Researcher: The target is an Lrp/AsnC family transcriptional regulator from Caulobacteraceae: MSNYKIDDFDRRLLEVLQENNLIPAERIAERVGLSVSAVQRRARRLRKEQVIVADVSVVEPKAVGRGAAFIVEVTLERESREIVEAFKARIRVAPEVQQCFYVTGDADFVLFVTARDIADYESIIERLFNDRGIRKFKTAVVLSTVKTSLLVPIGEERR

The starting minibinder is: MIITAEQLLEAVESGSAEEFAKRVVREQEERIGRPLNPESAEFLIEALLAAMEENAKYDPDDYDFTVEVEADGNGNVSLEIEVERKR

Modelled complex:
Amino acid sequence: MSNYKIDDFDRRLLEVLQENNLIPAERIAERVGLSVSAVQRRARRLRKEQVIVADVSVVEPKAVGRGAAFIVEVTLERESREIVEAFKARIRVAPEVQQCFYVTGDADFVLFVTARDIADYESIIERLFNDRGIRKFKTAVVLSTVKTSLLVPIGEERR
Amino acid sequence: MIITAEQLLEAVESGSAEEFAKRVVREQEERIGRPLNPESAEFLIEALLAAMEENAKYDPDDYDFTVEVEADGNGNVSLEIEVERKR
């Protein structure tokens, strides 16, 4: 995380970019109240300082044939460092896992997984969860995806 | 409704996998007093057949495999699969 402190102009710029990263700098300048050159400098700095961590396109899974989605709760056999780190490492390189959270409660991890269909999901879990370090996993099939936003509310710094 | 690994295996081994899945649909419809939505019924049958295939991959001496099915009053269905290694 960057030590760089953002100001209210940076906050407005980030809000605009989260809505549409392809907006021309001229339109951003109008909305934020900056010159075009100031927008460009600030955007460059926000990326350099890792306030903006990535510039990517978000793809609709159904459009690319991944029409099935699953929420998976995983309980490890033990929460030893070795088992936890092995699980995390396996998940980090699994493209089918869209999100994974190490959580409090009865389960250790909660995952969001996409697949082409239920049969494809079967192959995915065999690869990912057939391991002695995993005590239990529970799959809930997603009936519909209501929201998958990556937007972070920004607003003003402190009142 | 909870469906055990033993029930899934028996359905497959007796050649009655599809009939077992259809029976689960009928039991849910009877419980809620109405037909499932057609999409939900089709989903449930397909998911149960897939679960039978997946169940076969787990040694019953080493694992507990269960499927939980629940229908709501609107004719929608949810399905959860749980796999737990025995101690």

Modeller: All structures and binding outcomes here are computed predictions, not measurements.

Researcher: Is binding diminished in the Phe43Leu+Arg87Trp candidate? The binder's helical Phe43 rests against target Ile118 and Val141, and its terminal Arg87 against target Arg135.

Modeller: No, predicted binding is undiminished. Leu43 keeps only Val141 and Trp87 finds no steady partner. Binder Glu46 now meets Ile118, perhaps compensating. The starting design remains the reference.

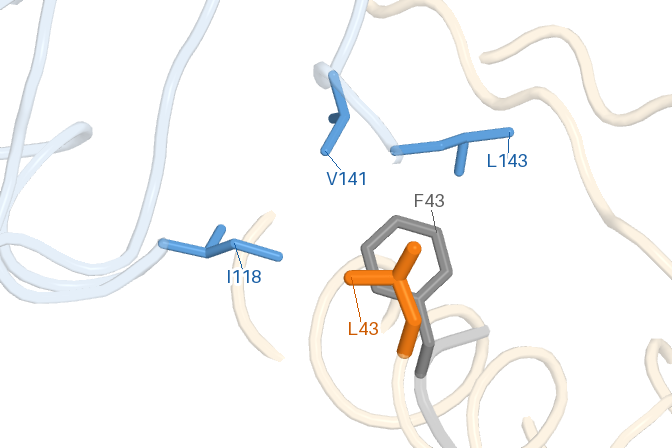
Phe43Leu near target Ile118, Val141 and Leu143, with the old side chain gray, the new orange and target residues blue. Each close-up shows one of several predicted models, with close polar atoms joined by dashes; the text goes by what most predictions agree on, which may be fewer bonds.

Researcher: Does Arg87Thr alone, beside that same target Arg135, improve binding?

Modeller: No, it's predicted to be roughly neutral. Thr87 only grazes Arg135, so the original contact between like charges probably contributes little.

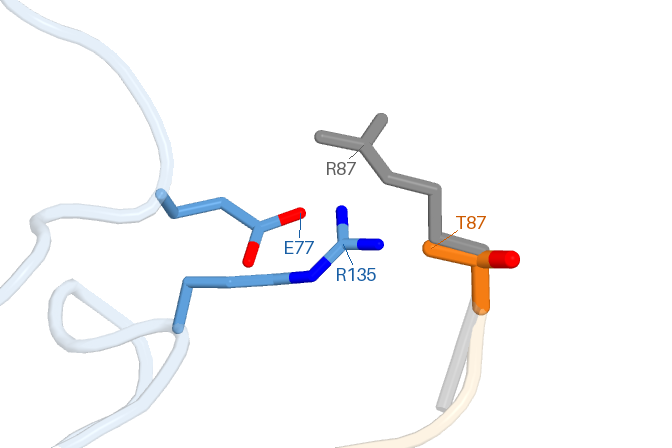
Arg87Thr with target Glu77 and Arg135.

Researcher: Does Glu54Arg+Arg87Lys hurt binding? The binder's helical Glu54 lies against target Ile125 and the similarly negative Glu122.

Modeller: No, computed binding is essentially unchanged. Arg54 forms a salt bridge with Glu122 but gives up Ile125, possibly an even trade. Lys87 just brushes target Arg135.

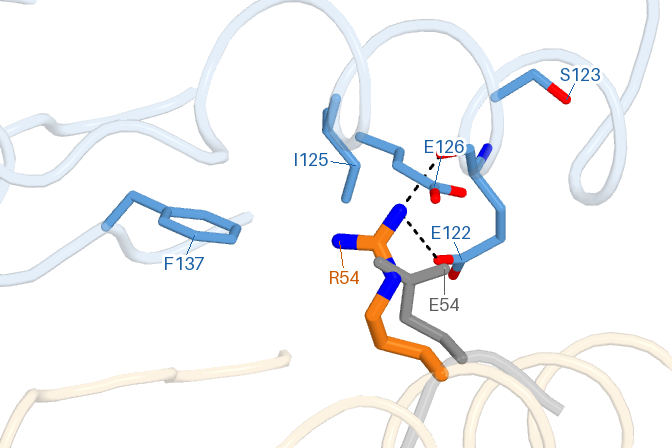
Glu54Arg with target Glu122, Ile125 and Glu126.

Researcher: Will Glu54Tyr+Lys57Arg+Glu82Arg let the binder engage more strongly? Besides Glu54's contacts, binder Lys57 forms salt bridges with target Glu122 and Glu126, and the binder's strand residue Glu82 with target Lys136.

Modeller: No, less strongly in the prediction, and the binder's placement becomes uncertain. Arg82 might repel Lys136, but the mutations can't be separated.

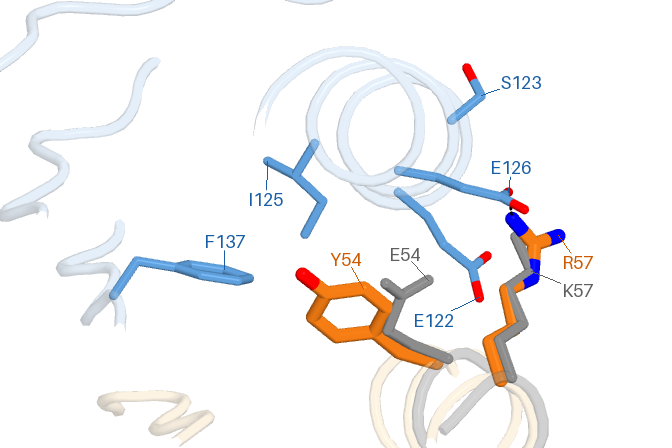
Glu54Tyr and Lys57Arg near target Glu122, Ile125 and Glu126.

Researcher: How would Ile81Leu+Glu82Tyr+Arg85Glu fare? Along the binder's strand, Ile81 pairs its backbone with target Thr139, Glu82 meets Lys136, and Arg85 bridges to target Glu77 while hydrogen bonding to the Arg132 and Arg135 backbones.

Modeller: Likely far worse than the reference, with no reliable bound arrangement predicted. Glu85 could repel Glu77, though the other mutations may contribute.

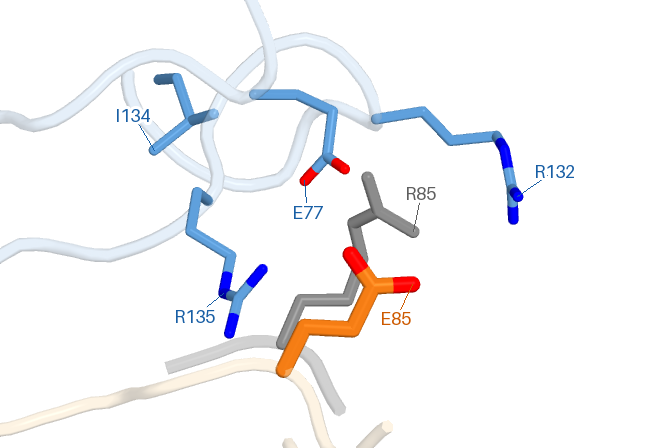
Arg85Glu, overlaid on the earlier design's pose, with target Glu77, Arg132, Ile134 and Arg135.

Researcher: What's the likely effect of Tyr63Trp+Glu80Ile? Binder Tyr63 has no steady partner, and Glu80, on the strand, touches target Ala140.

Modeller: Likely no real change. Trp63 skims target Ile134 and Arg135, while Ile80 leans on target Lys138 instead. Position 80 seems not to need its charge.

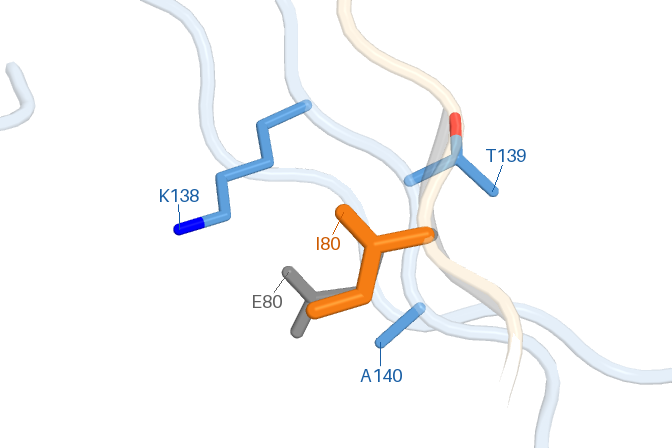
Glu80Ile with target Lys138, Thr139 and Ala140.

Researcher: Is binding diminished with Phe43Arg+Glu82Arg? These replace the binder's contacts with target Ile118, Val141 and Lys136.

Modeller: Yes, predicted binding is diminished, and the model settles on no clear placement. Arg43 would bring charge to a hydrophobic patch and Arg82 would face lysine. Either could be responsible.

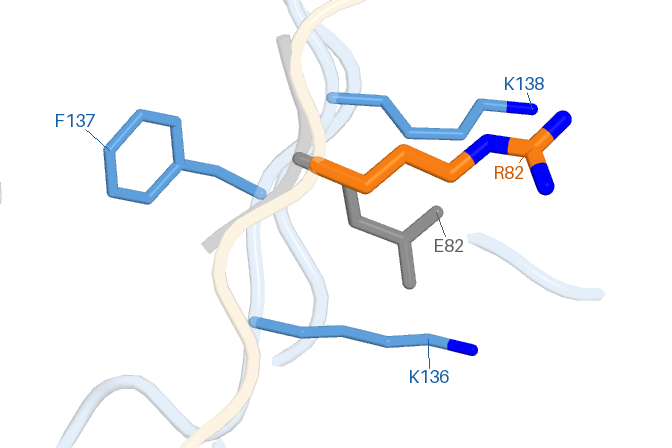
Glu82Arg with target Lys136, Phe137 and Lys138.

Researcher: Does Glu54Met+Asp62Glu improve binding? Binder Glu54 sits against target Glu122 and Ile125, while Asp62, in a loop, has no stable target contact.

Modeller: Yes, by a large predicted margin, making this the reference. Met54 packs against both residues, and binder Glu82 also reaches target Lys138. Methionine plausibly removes repulsion while preserving nonpolar packing. Glu62 stays clear of the target, but an indirect contribution remains possible.

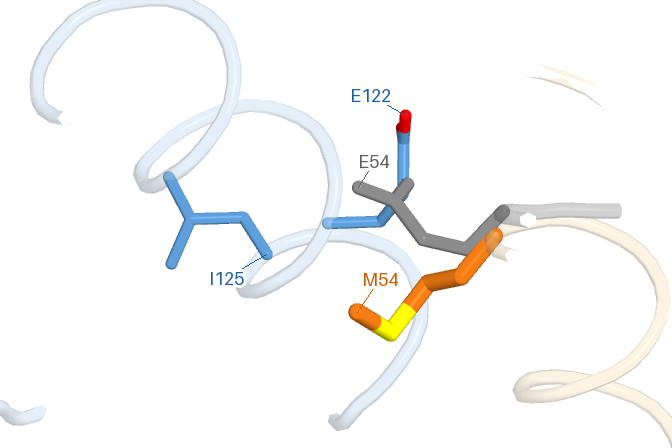
Glu54Met with target Glu122 and Ile125.

Researcher: Does Glu82Asn+Glu84His hurt? On the binder's strand, Glu82 lies against target Lys136 and Lys138, and Glu84 touches Lys136 and forms a salt bridge with Arg135.

Modeller: Yes, it hurts predicted binding badly. Asn82 makes only glancing contact, and His84 keeps its neighbours without the salt bridge. Binder Leu79 also loses its backbone bond to target Val141. Removing both acids beside this basic stretch may loosen the strand pairing.

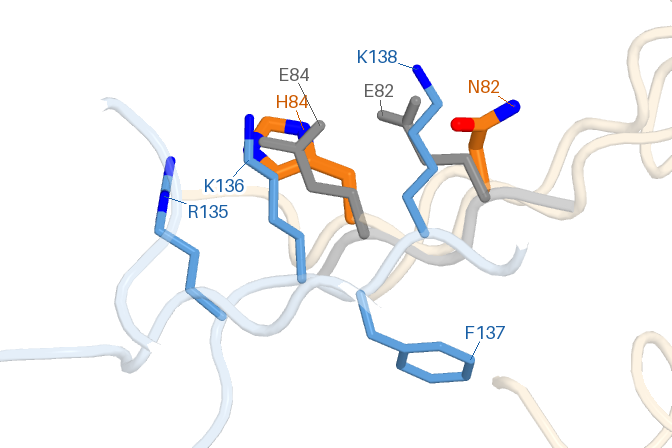
Glu82Asn and Glu84His with target Arg135, Lys136, Phe137 and Lys138.

Researcher: Will Phe43Met+Ala47Val+Leu79Val strengthen engagement? Binder Phe43 now touches target Val141 and Leu143, helical Ala47 hardly reaches Ile118, and Leu79 pairs its backbone with Val141.

Modeller: Yes, stronger binding is predicted, and all three carry forward. Val47 packs against Ile118 and Val141, Met43 and Val79 retain Val141, and binder Tyr58 gains target Phe137. Valine may fill space alanine leaves empty, and it suits strands, though no mutation is isolated.

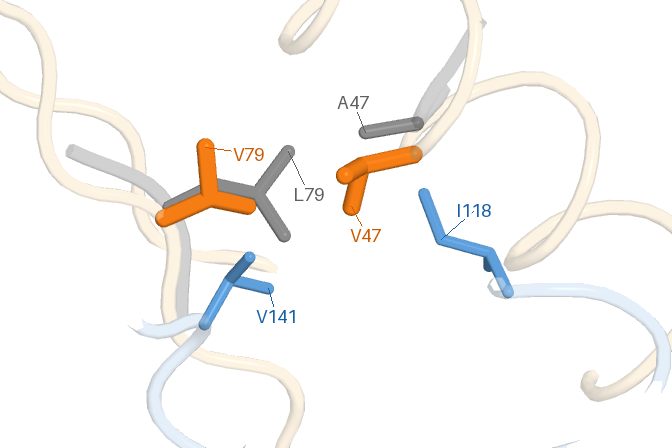
Ala47Val and Leu79Val with target Ile118 and Val141.

Researcher: Were the binder to carry Met54Lys, how would it fare? Met54 currently rests on target Glu122.

Modeller: Likely far worse than the reference. Lys54 touches Glu122 without a salt bridge, while the binder's Lys57 loses its bridge to Glu122 and Tyr58 leaves target Phe137. With glutamate and arginine performing alike earlier, this position seems to prefer nonpolar packing over either charge.

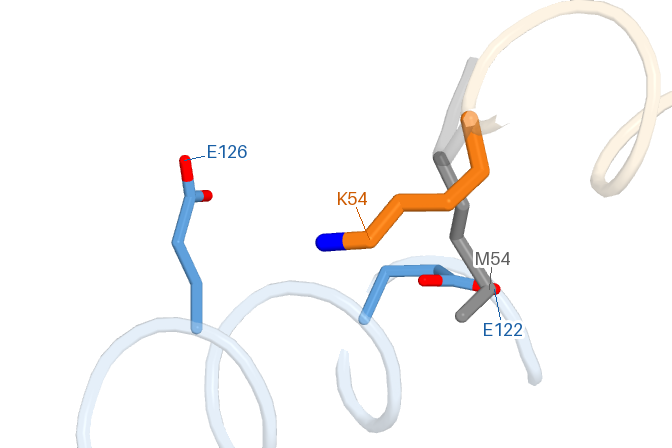
Met54Lys with target Glu122 and Glu126.

Researcher: What's the likely effect of Glu46Trp+Val47Pro+Arg85Met? Binder Glu46 grazes target Ile118, Val47 contacts Ile118 and Val141, and Arg85 holds Glu77 and the loop around Arg132.

Modeller: Likely a large loss in binding. Trp46 finds no lasting partner, Pro47 keeps only Val141, and Met85 retains just its backbone pairing with target Arg135. Proline may distort the helix, and methionine cannot supply arginine's polar contacts.

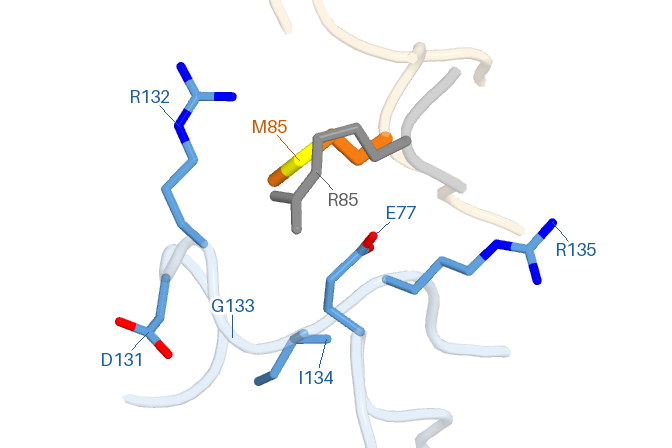
Arg85Met with target Glu77, Arg132, Ile134 and Arg135.

Researcher: Is binding diminished with Val83Leu? The binder's strand residue Val83 meets target Phe137 through both backbone and side chain.

Modeller: Yes, the prediction is weaker. Leu83 keeps both interactions, but binder Tyr58 loses Phe137. The larger side chain may crowd that spot.

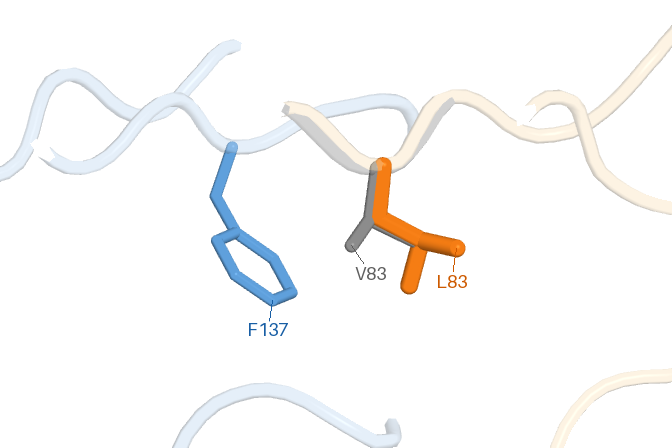
Val83Leu with target Phe137.

Researcher: Does Glu62Gln+Val77Leu improve binding? Binder Glu62 has no steady partner, and the strand's Val77 brushes target Leu143.

Modeller: No, it makes predicted binding worse. Both positions interact much as before, and binder Met43 gains Leu143, so the contacts don't explain the loss.

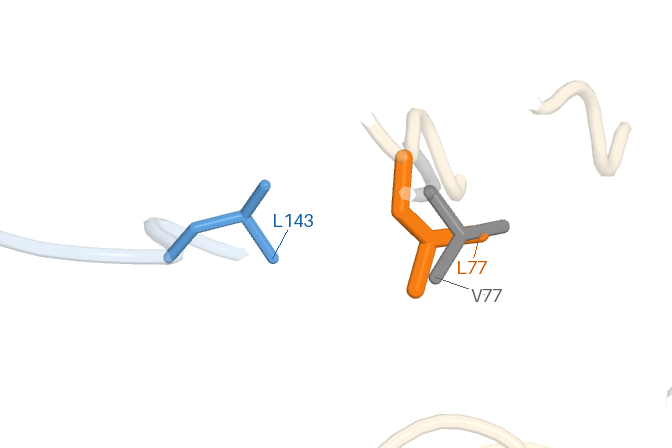
Val77Leu with target Leu143.

Researcher: Does Glu82Ser hurt? Binder Glu82 lies along target Lys138 and Lys136, forming a salt bridge with the latter.

Modeller: No, modelled binding is essentially unchanged. Ser82 still touches Lys138, and binder Glu84 takes up a bridge to Lys136, apparently covering the loss. The reference keeps Glu82.

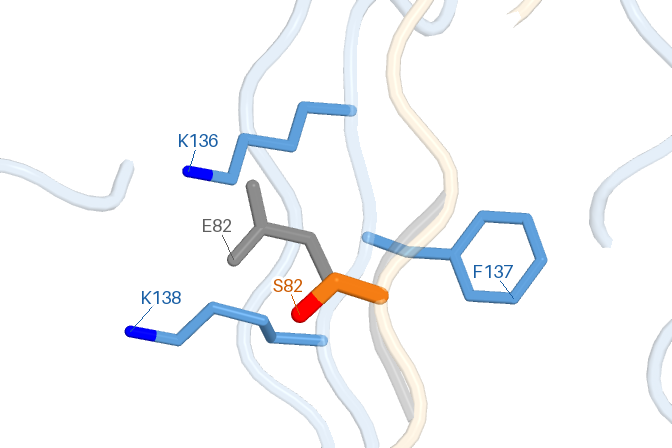
Glu82Ser with target Lys136, Phe137 and Lys138.

Researcher: Will Glu53Arg let the binder engage more strongly? Its helical Glu53 has no steady target contact in the reference.

Modeller: Yes, more strongly in the prediction, so it is kept. Arg53 packs against target Glu122 and forms a salt bridge. Binder Lys57 gives up its own bridge there and Ala50 leaves target Ile118, but placing a positive charge where an acid sat near Glu122 probably outweighs that.

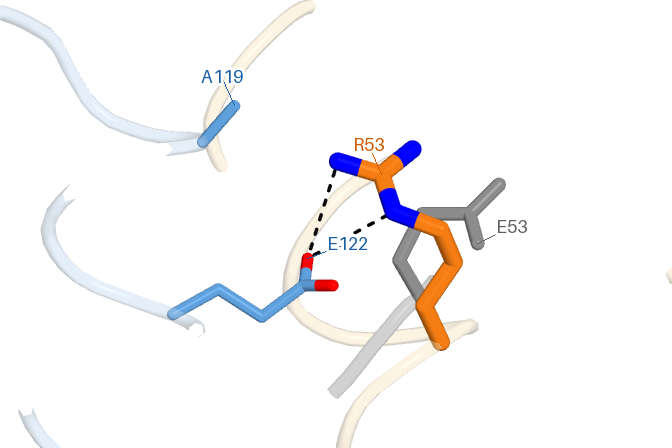
Glu53Arg with target Ala119 and Glu122.

Researcher: Which design is best overall?

Modeller: The one carrying Phe43Met+Ala47Val+Glu53Arg+Glu54Met+Asp62Glu+Leu79Val, predicted to bind far better than the start, with a confidently modelled interface: MIITAEQLLEAVESGSAEEFAKRVVREQEERIGRPLNPESAEMLIEVLLAAMRMNAKYDPDEYDFTVEVEADGNGNVSVEIEVERKR

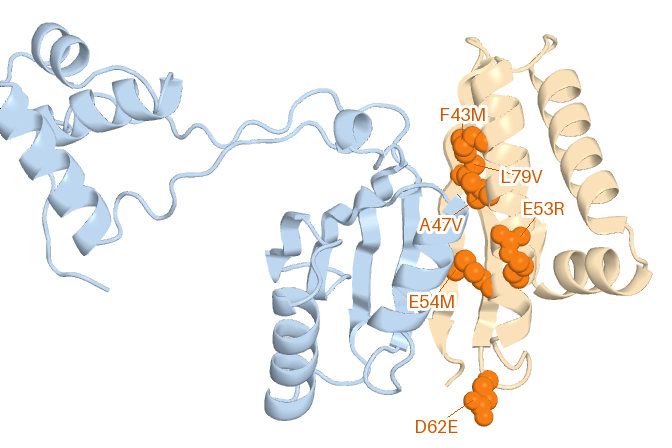
The whole final complex, with the target pale blue, the binder pale orange and side chains differing from the start as orange spheres.

Researcher: What does this target want from a binder?

Modeller: The predictions favor a strand and a helix working together. Binder strand positions 79, 81, 83 and 85 pair their backbones with target Val141, Thr139, Phe137 and Arg135. Compact valine suits 83, where it and binder Tyr58 meet Phe137. Glu84 complements the target's Arg135 and Lys136, and Arg85 reaches target Glu77 and the nearby loop. Positions 80 and 87 look tolerant, and 82 accepts serine.

On the helix, the predictions favor nonpolar residues at 43 and 47 against target Val141 and Ile118, methionine at 54, and positive residues at 53 and 57 facing target Glu122 and Glu126.

They argue against lysine at 54 and leucine at 83. Less certainly, since these come only in combinations, they disfavor arginine at 43 or 82, proline at 47, removing both acids at 82 and 84, and replacing Arg85.